User: The target is an HTH LytTR-type domain-containing protein from Bacillota: MKVEIQKVNSYEEEQALLRVVKVTESVQTAVNALENSDPAITARSNGETLLCPIDKIYYIESVDKRTFVYTKDNCLEVQYRLYELENTLSRNFFRAAKAMIINMRKIKSVRAELNGRMTAELLNGERVIIARTYVKELKERLGL

The starting design is a 73-residue minibinder: MSPLVEFALYPFRFILERVRRGDDDDDDEDVEELFSSLLSRMAVRFARQGISSEEFERLASEMIRLFEEAKRQ

How does it sit?

Advisor: All structures and outcomes here are computed, with no experimental confirmation. The binder's first helix lies against target Phe68 and Cys75 and reaches Asp64. A loop passes target Lys98, and the second helix meets target Tyr59, Glu61 and Glu126.

User: Binder Arg18 touches target Asp64, while binder Arg48 touches target Lys72 and Asn124 and salt-bridges Asp73. Are arginine 18 to methionine and arginine 48 to leucine likely to reinforce the interaction?

Advisor: No, it is likely left as is. The pose shifts, Met18 has no steady partner, and Leu48 rests against target Asp73. Losing the bridge may offset relief from repulsion by target Lys72.

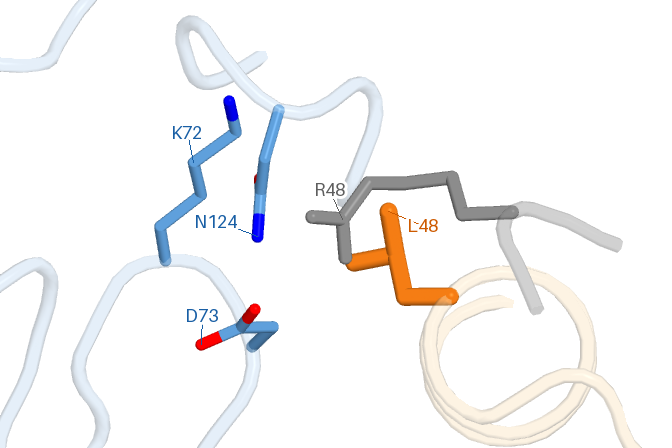
Arginine 48 to leucine, old side chain gray and new orange, with target Lys72, Asp73 and Asn124 in blue. In every panel, a dashed line is a polar contact in that particular model; only those that persist from model to model count as bonds in the text.

User: Binder Asp27 grazes target Lys98, and binder Leu34 grazes target Glu61. Would you expect aspartate 27 to methionine and leucine 34 to isoleucine to destabilise the complex?

Advisor: No, stability likely stays the same. Both replacements only skim the target, which may explain it.

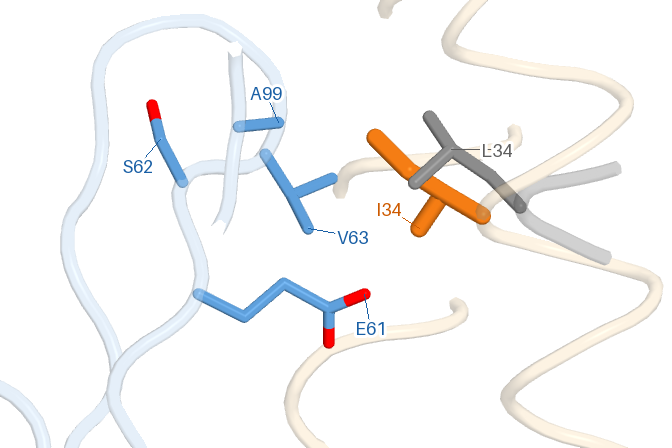
Leucine 34 to isoleucine, with target Glu61, Ser62 and Val63.

User: Binder Leu38 brushes target Tyr70. Does leucine 38 to glutamine, with aspartate 27 to tryptophan near target Lys98, give better affinity than the parent, the best design so far?

Advisor: No, predicted affinity is far poorer, with no reliable pose. Polar glutamine might disturb hydrophobic packing, though tryptophan could also be responsible.

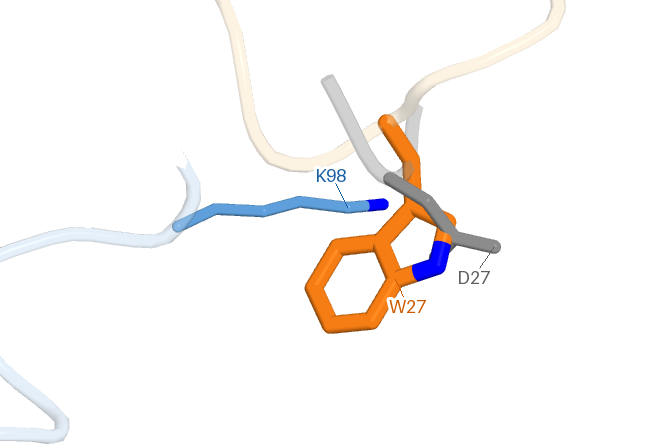
Aspartate 27 to tryptophan, overlaid on the parent's pose, with target Lys98.

User: Binder Tyr10 touches target Phe68 and hydrogen-bonds to Glu77. What are tyrosine 10 to glycine and, beside target Lys72, arginine 48 to asparagine likely to do to binding?

Advisor: Likely enhance it, and this variant becomes the parent. Gly10 only grazes target Phe68, while Asn48 hydrogen-bonds to target Asn124's backbone. That bond and reduced repulsion may help, but neither mutation is isolated.

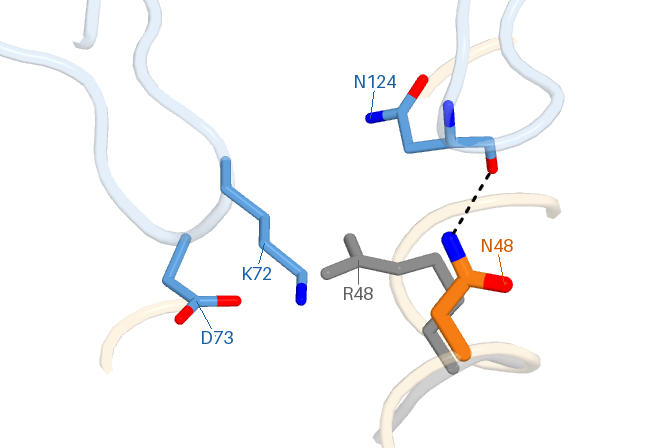
Arginine 48 to asparagine, with target Lys72, Asp73 and Asn124.

User: Binder Glu29 skims target Ala97, Lys98 and Ala99. Is the interaction likely to be reinforced by glutamate 29 to methionine and, at that backbone bond, asparagine 48 to glutamine?

Advisor: No, likely undermined. Gln48 keeps the bond and Met29 reaches target Ile129, but binder Arg18 and Asp26 lose their contacts with target Asp64 and Lys98, perhaps outweighing the gains.

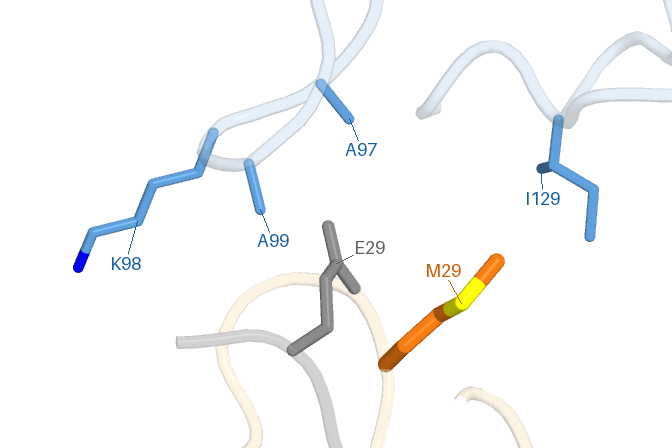
Glutamate 29 to methionine, with target Lys98 and Ile129.

User: Binder Asp26's backbone hydrogen-bonds to target Lys98, and binder Val44 sits against target Gly125 and Glu126. Would aspartate 26 to glutamate and valine 44 to alanine destabilise the complex?

Advisor: Yes, likely severely. No dependable pose emerges; alanine may be too small to replace valine's packing.

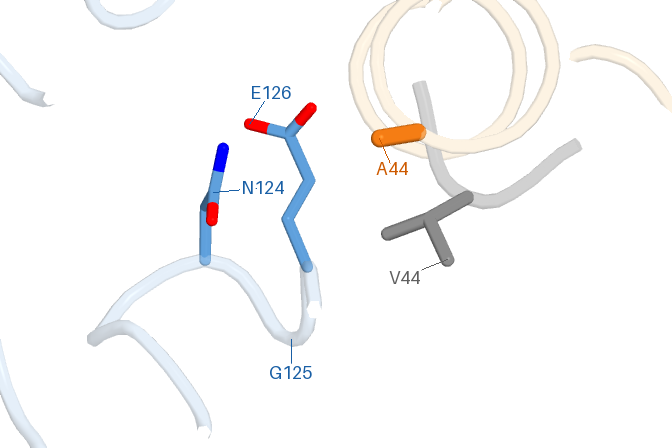
Valine 44 to alanine, overlaid on the parent's pose, with target Gly125 and Glu126.

User: Binder Arg45 salt-bridges target Glu126 and hydrogen-bonds to the target backbone at Thr71 and Lys72. Does arginine 45 to glutamate, with leucine 38 to valine near target Tyr70, improve affinity?

Advisor: No, predicted affinity is far poorer, and the binder's placement is uncertain. Glutamate would presumably forfeit those bonds and repel target Glu126.

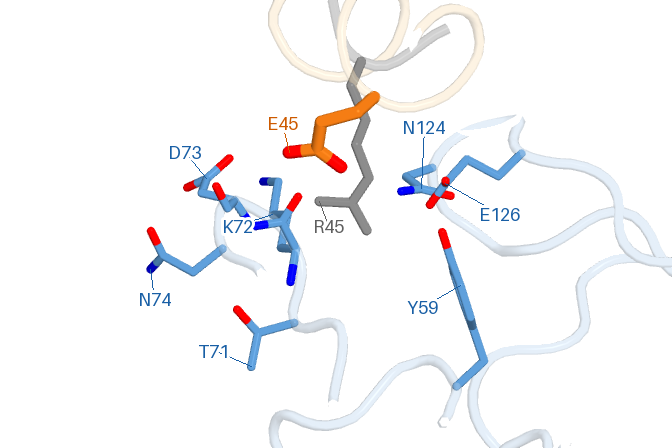
Arginine 45 to glutamate, overlaid on the parent's pose, with target Thr71, Lys72 and Glu126.

User: Binder Glu17 lies near the like-charged target Asp64. What are glutamate 17 to tyrosine and, by target Tyr70, leucine 38 to phenylalanine likely to do to binding?

Advisor: Likely diminish it greatly. Tyr17 meets target Val63 and Asp64, but the pose shifts and binder Phe7 and Pro11 lose packing. The added bulk may displace the first helix.

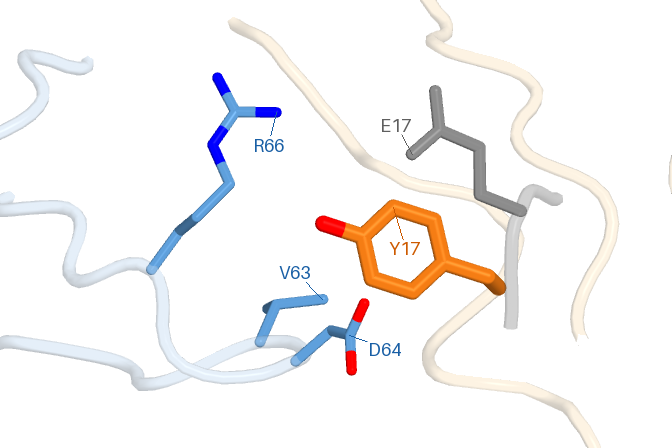
Glutamate 17 to tyrosine, with target Val63, Asp64 and Arg66.

User: Binder Arg21 salt-bridges target Asp64. Are arginine 21 to tryptophan and, near target Ala99, glutamate 29 to aspartate likely to reinforce the interaction?

Advisor: No, they likely undermine it. Neither replacement holds a contact, and binder Asp26 loses its bond to target Lys98. The missing salt bridge plausibly contributes.

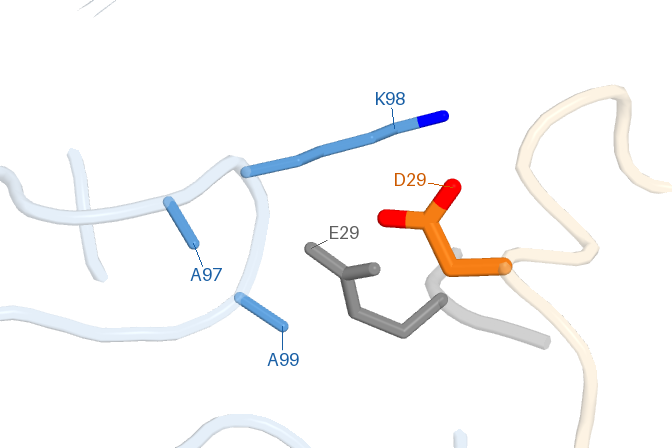
Glutamate 29 to aspartate, with target Ala97, Lys98 and Ala99.

User: Binder Arg41 hydrogen-bonds to target Tyr59, salt-bridges Glu61 and touches Glu126. Would you expect arginine 41 to lysine, with glutamate 29 to alanine in the loop, to destabilise the complex?

Advisor: Yes, it is likely destabilised. Ala29 has no steady partner. Lys41 keeps the bridge and touches target Tyr59 and Tyr70, but loses the hydrogen bond and Glu126 contact, suggesting arginine's broader head fits better.

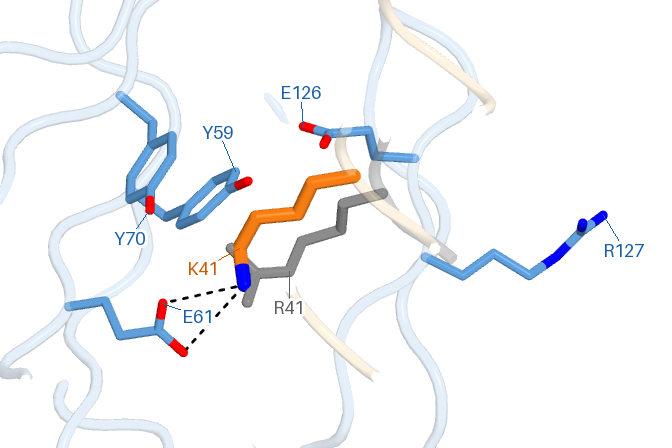
Arginine 41 to lysine, with target Tyr59, Glu61, Tyr70 and Glu126.

User: Do arginine 18 to aspartate, against target Asp64, and glutamate 29 to alanine, near target Ala99, give better affinity than the parent?

Advisor: No, much poorer predicted affinity, without a trustworthy pose. Methionine was tolerated at binder position 18, so repulsion from target Asp64 is a likelier cause than lost packing.

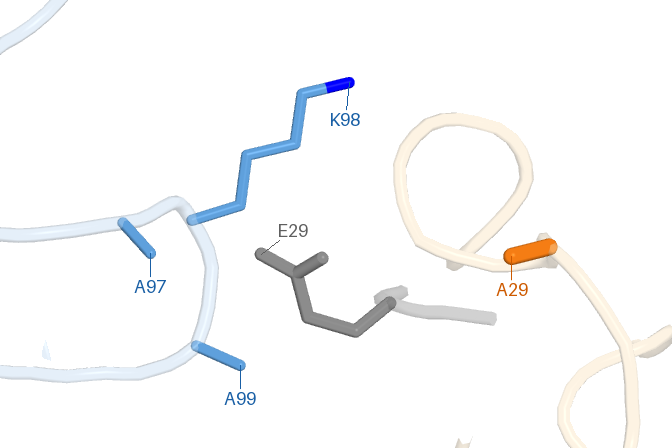
Glutamate 29 to alanine, overlaid on the parent's pose, with target Ala97, Lys98 and Ala99.

User: Binder Phe7 rests on target Tyr70 and Cys75, and binder Gly10 grazes target Phe68. What are phenylalanine 7 to isoleucine and glycine 10 to alanine likely to do to binding?

Advisor: Likely enhance it, and both carry forward. Ile7 lies against target Asn74 and Cys75, while Ala10 still only grazes. Isoleucine may fit better, or alanine may steady the helix.

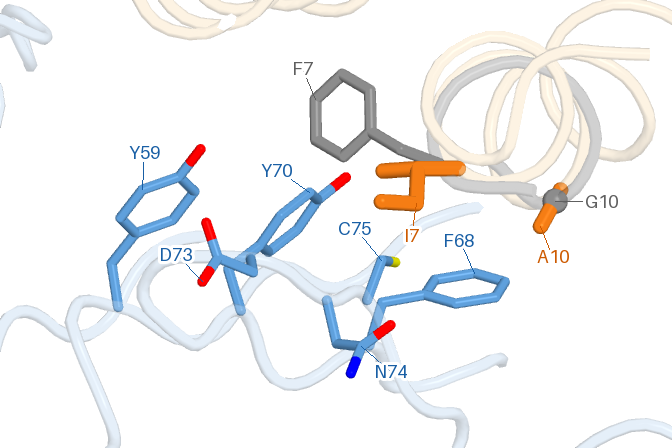
Phenylalanine 7 to isoleucine and glycine 10 to alanine, with target Phe68, Tyr70, Asn74 and Cys75.

User: Is the interaction likely to be reinforced by alanine 10 to lysine, beside target Phe68, and glutamate 17 to alanine, beside target Asp64?

Advisor: Yes, likely reinforced, making this the parent. Lys10 touches target Cys75 and hydrogen-bonds to its backbone, while Ala17 removes a negative charge near target Asp64. Either could help.

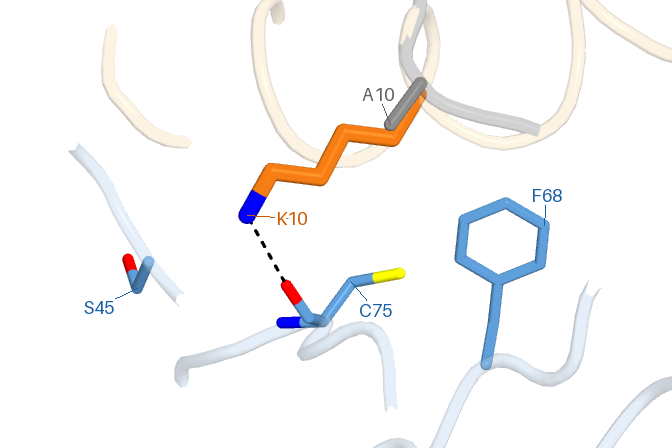
Alanine 10 to lysine, with target Ser45, Phe68 and Cys75.

User: Binder Pro3 has no steady contact, while binder Phe14 covers target Val63, Arg66 and Phe68. Would proline 3 to glutamine and phenylalanine 14 to alanine destabilise the complex?

Advisor: No, stability likely holds. Gln3 hydrogen-bonds to target Asp73's backbone. Ala14 loses only target Arg66, and binder Lys10 settles against target Phe68, perhaps compensating.

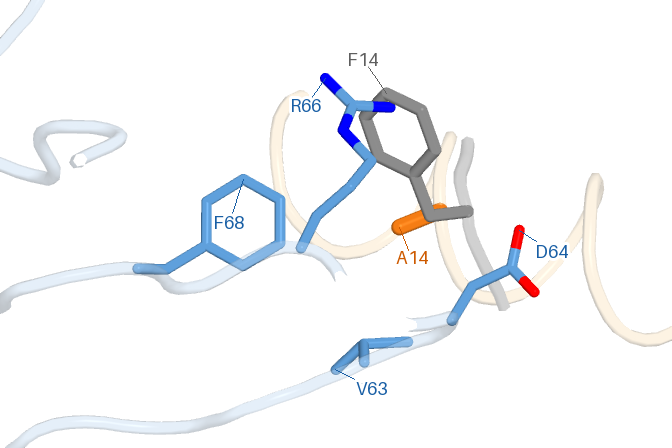
Phenylalanine 14 to alanine, with target Val63, Arg66 and Phe68.

User: Binder Gln49 brushes target Asp73. Does glutamine 49 to leucine, with proline 3 to glutamine, improve on the parent's affinity?

Advisor: No, predicted affinity is far poorer. Leu49 still brushes that residue and Gln3 holds no contact, so the contacts don't explain the drop. Gln3 was tolerated before, casting suspicion on leucine.

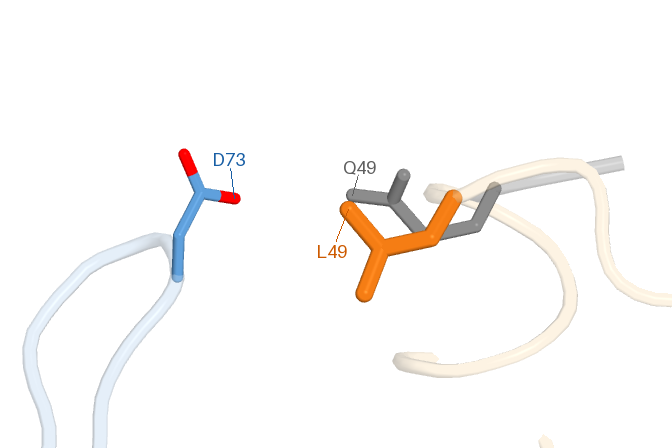
Glutamine 49 to leucine, with target Asp73.

User: Binder Lys10 bonds to target Cys75, while binder Glu55, in the third helix, has no steady target contact. What are lysine 10 to glycine and glutamate 55 to aspartate likely to do to binding?

Advisor: Likely diminish it. Gly10 merely grazes target Phe68 and Asp55 stays unengaged, pointing to the lost bond or a floppier first helix.

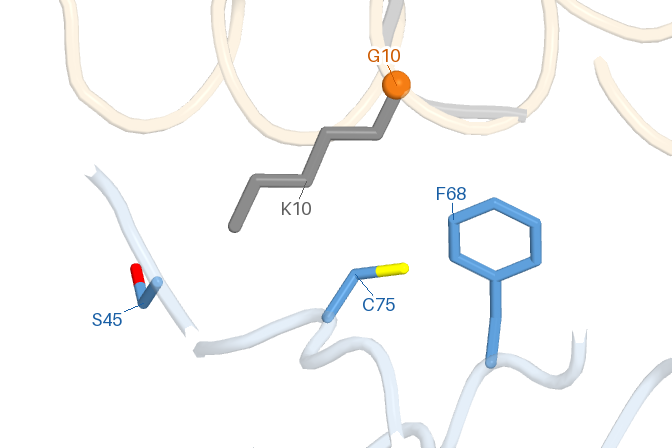
Lysine 10 to glycine, with target Phe68 and Cys75.

User: Are phenylalanine 14 to alanine, over target Val63, Arg66 and Phe68, and phenylalanine 67 to tyrosine, off the interface, likely to reinforce the interaction?

Advisor: No, it is likely left as is. Tyr67 stays unengaged, Ala14 retains target Val63 and Phe68, and binder Lys10 again reaches the latter. The ring at position 14 seems dispensable.

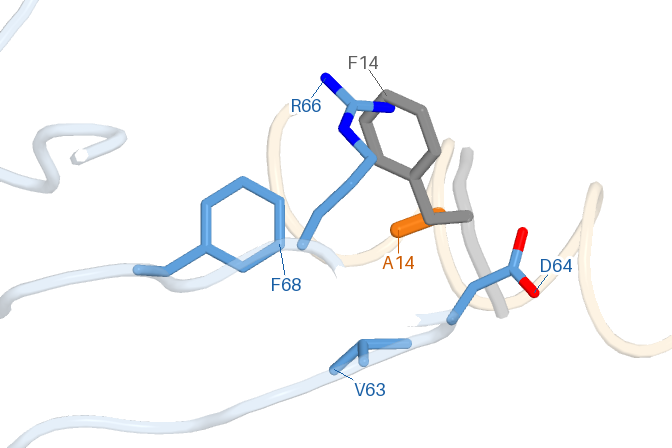
Phenylalanine 14 to alanine, with target Val63, Arg66 and Phe68.

User: Would you expect arginine 41 to asparagine, at target Tyr59 and Glu61, and valine 44 to asparagine, against target Gly125 and Glu126, to destabilise the complex?

Advisor: Yes, likely greatly, leaving no credible pose. Short, neutral and polar, asparagine probably replaces neither the salt bridge nor the hydrophobic packing.

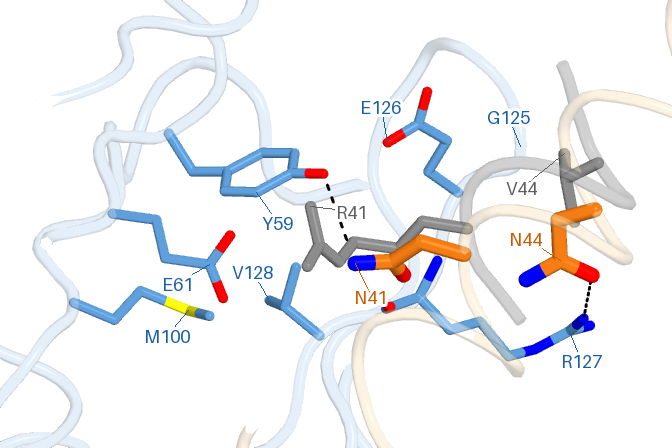
Arginine 41 and valine 44 to asparagine, overlaid on the parent's pose, with target Tyr59, Glu61, Gly125 and Glu126.

User: Binder Ile7 touches target Asn74 and Cys75, and binder Glu29 now lacks a steady partner. Do isoleucine 7 to valine and glutamate 29 to phenylalanine give better affinity?

Advisor: No, poorer predicted affinity. Val7 keeps both contacts and Phe29 gains target Ala97, Arg117, Ile129 and Ala131, which leaves the decline unexplained.

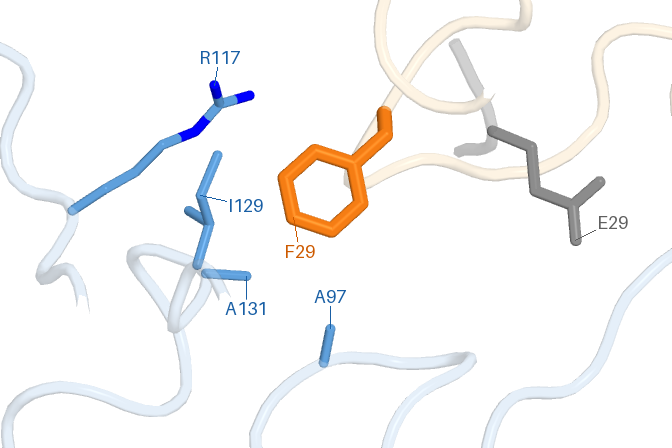
Glutamate 29 to phenylalanine, the parent overlaid on the new pose, with target Ala97, Arg117, Ile129 and Ala131.

User: Which design is best overall?

Advisor: The one carrying Ile7, Lys10, Ala17 and Asn48, with a confidently modelled interface and far better predicted binding than the start: MSPLVEIALKPFRFILARVRRGDDDDDDEDVEELFSSLLSRMAVRFANQGISSEEFERLASEMIRLFEEAKRQ

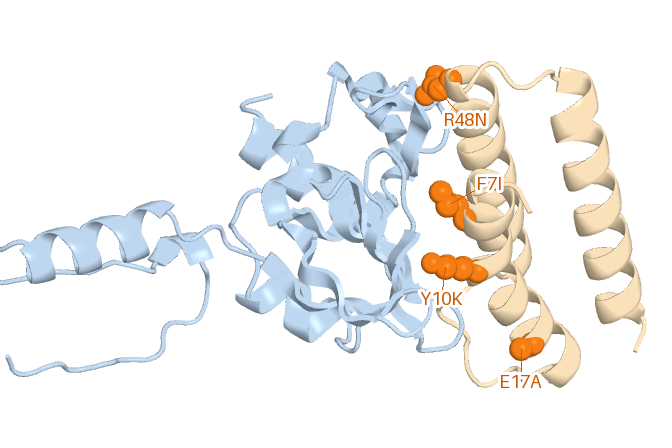
The final complex, target pale blue and binder pale orange, with changed side chains as orange spheres.

User: What does this target want from a binder?

Advisor: The mutations come in pairs, so individual roles are inferred. On the binder's second helix, the predictions favor arginines at 41 and 45 for target Glu61 and Glu126, valine at 44 against target Gly125, and asparagine at 48 for target Asn124's backbone. On the first, they favor isoleucine at 7 and lysine at 10 by target Cys75, with small, neutral alanine at 17 and arginine at 21 by target Asp64. Binder position 14 can be small.

They disfavor acidic side chains facing target Asp64 or Glu126, and variants replacing binder Leu38, Gln49 or Glu29, even when a hydrophobic residue at 29 adds contacts.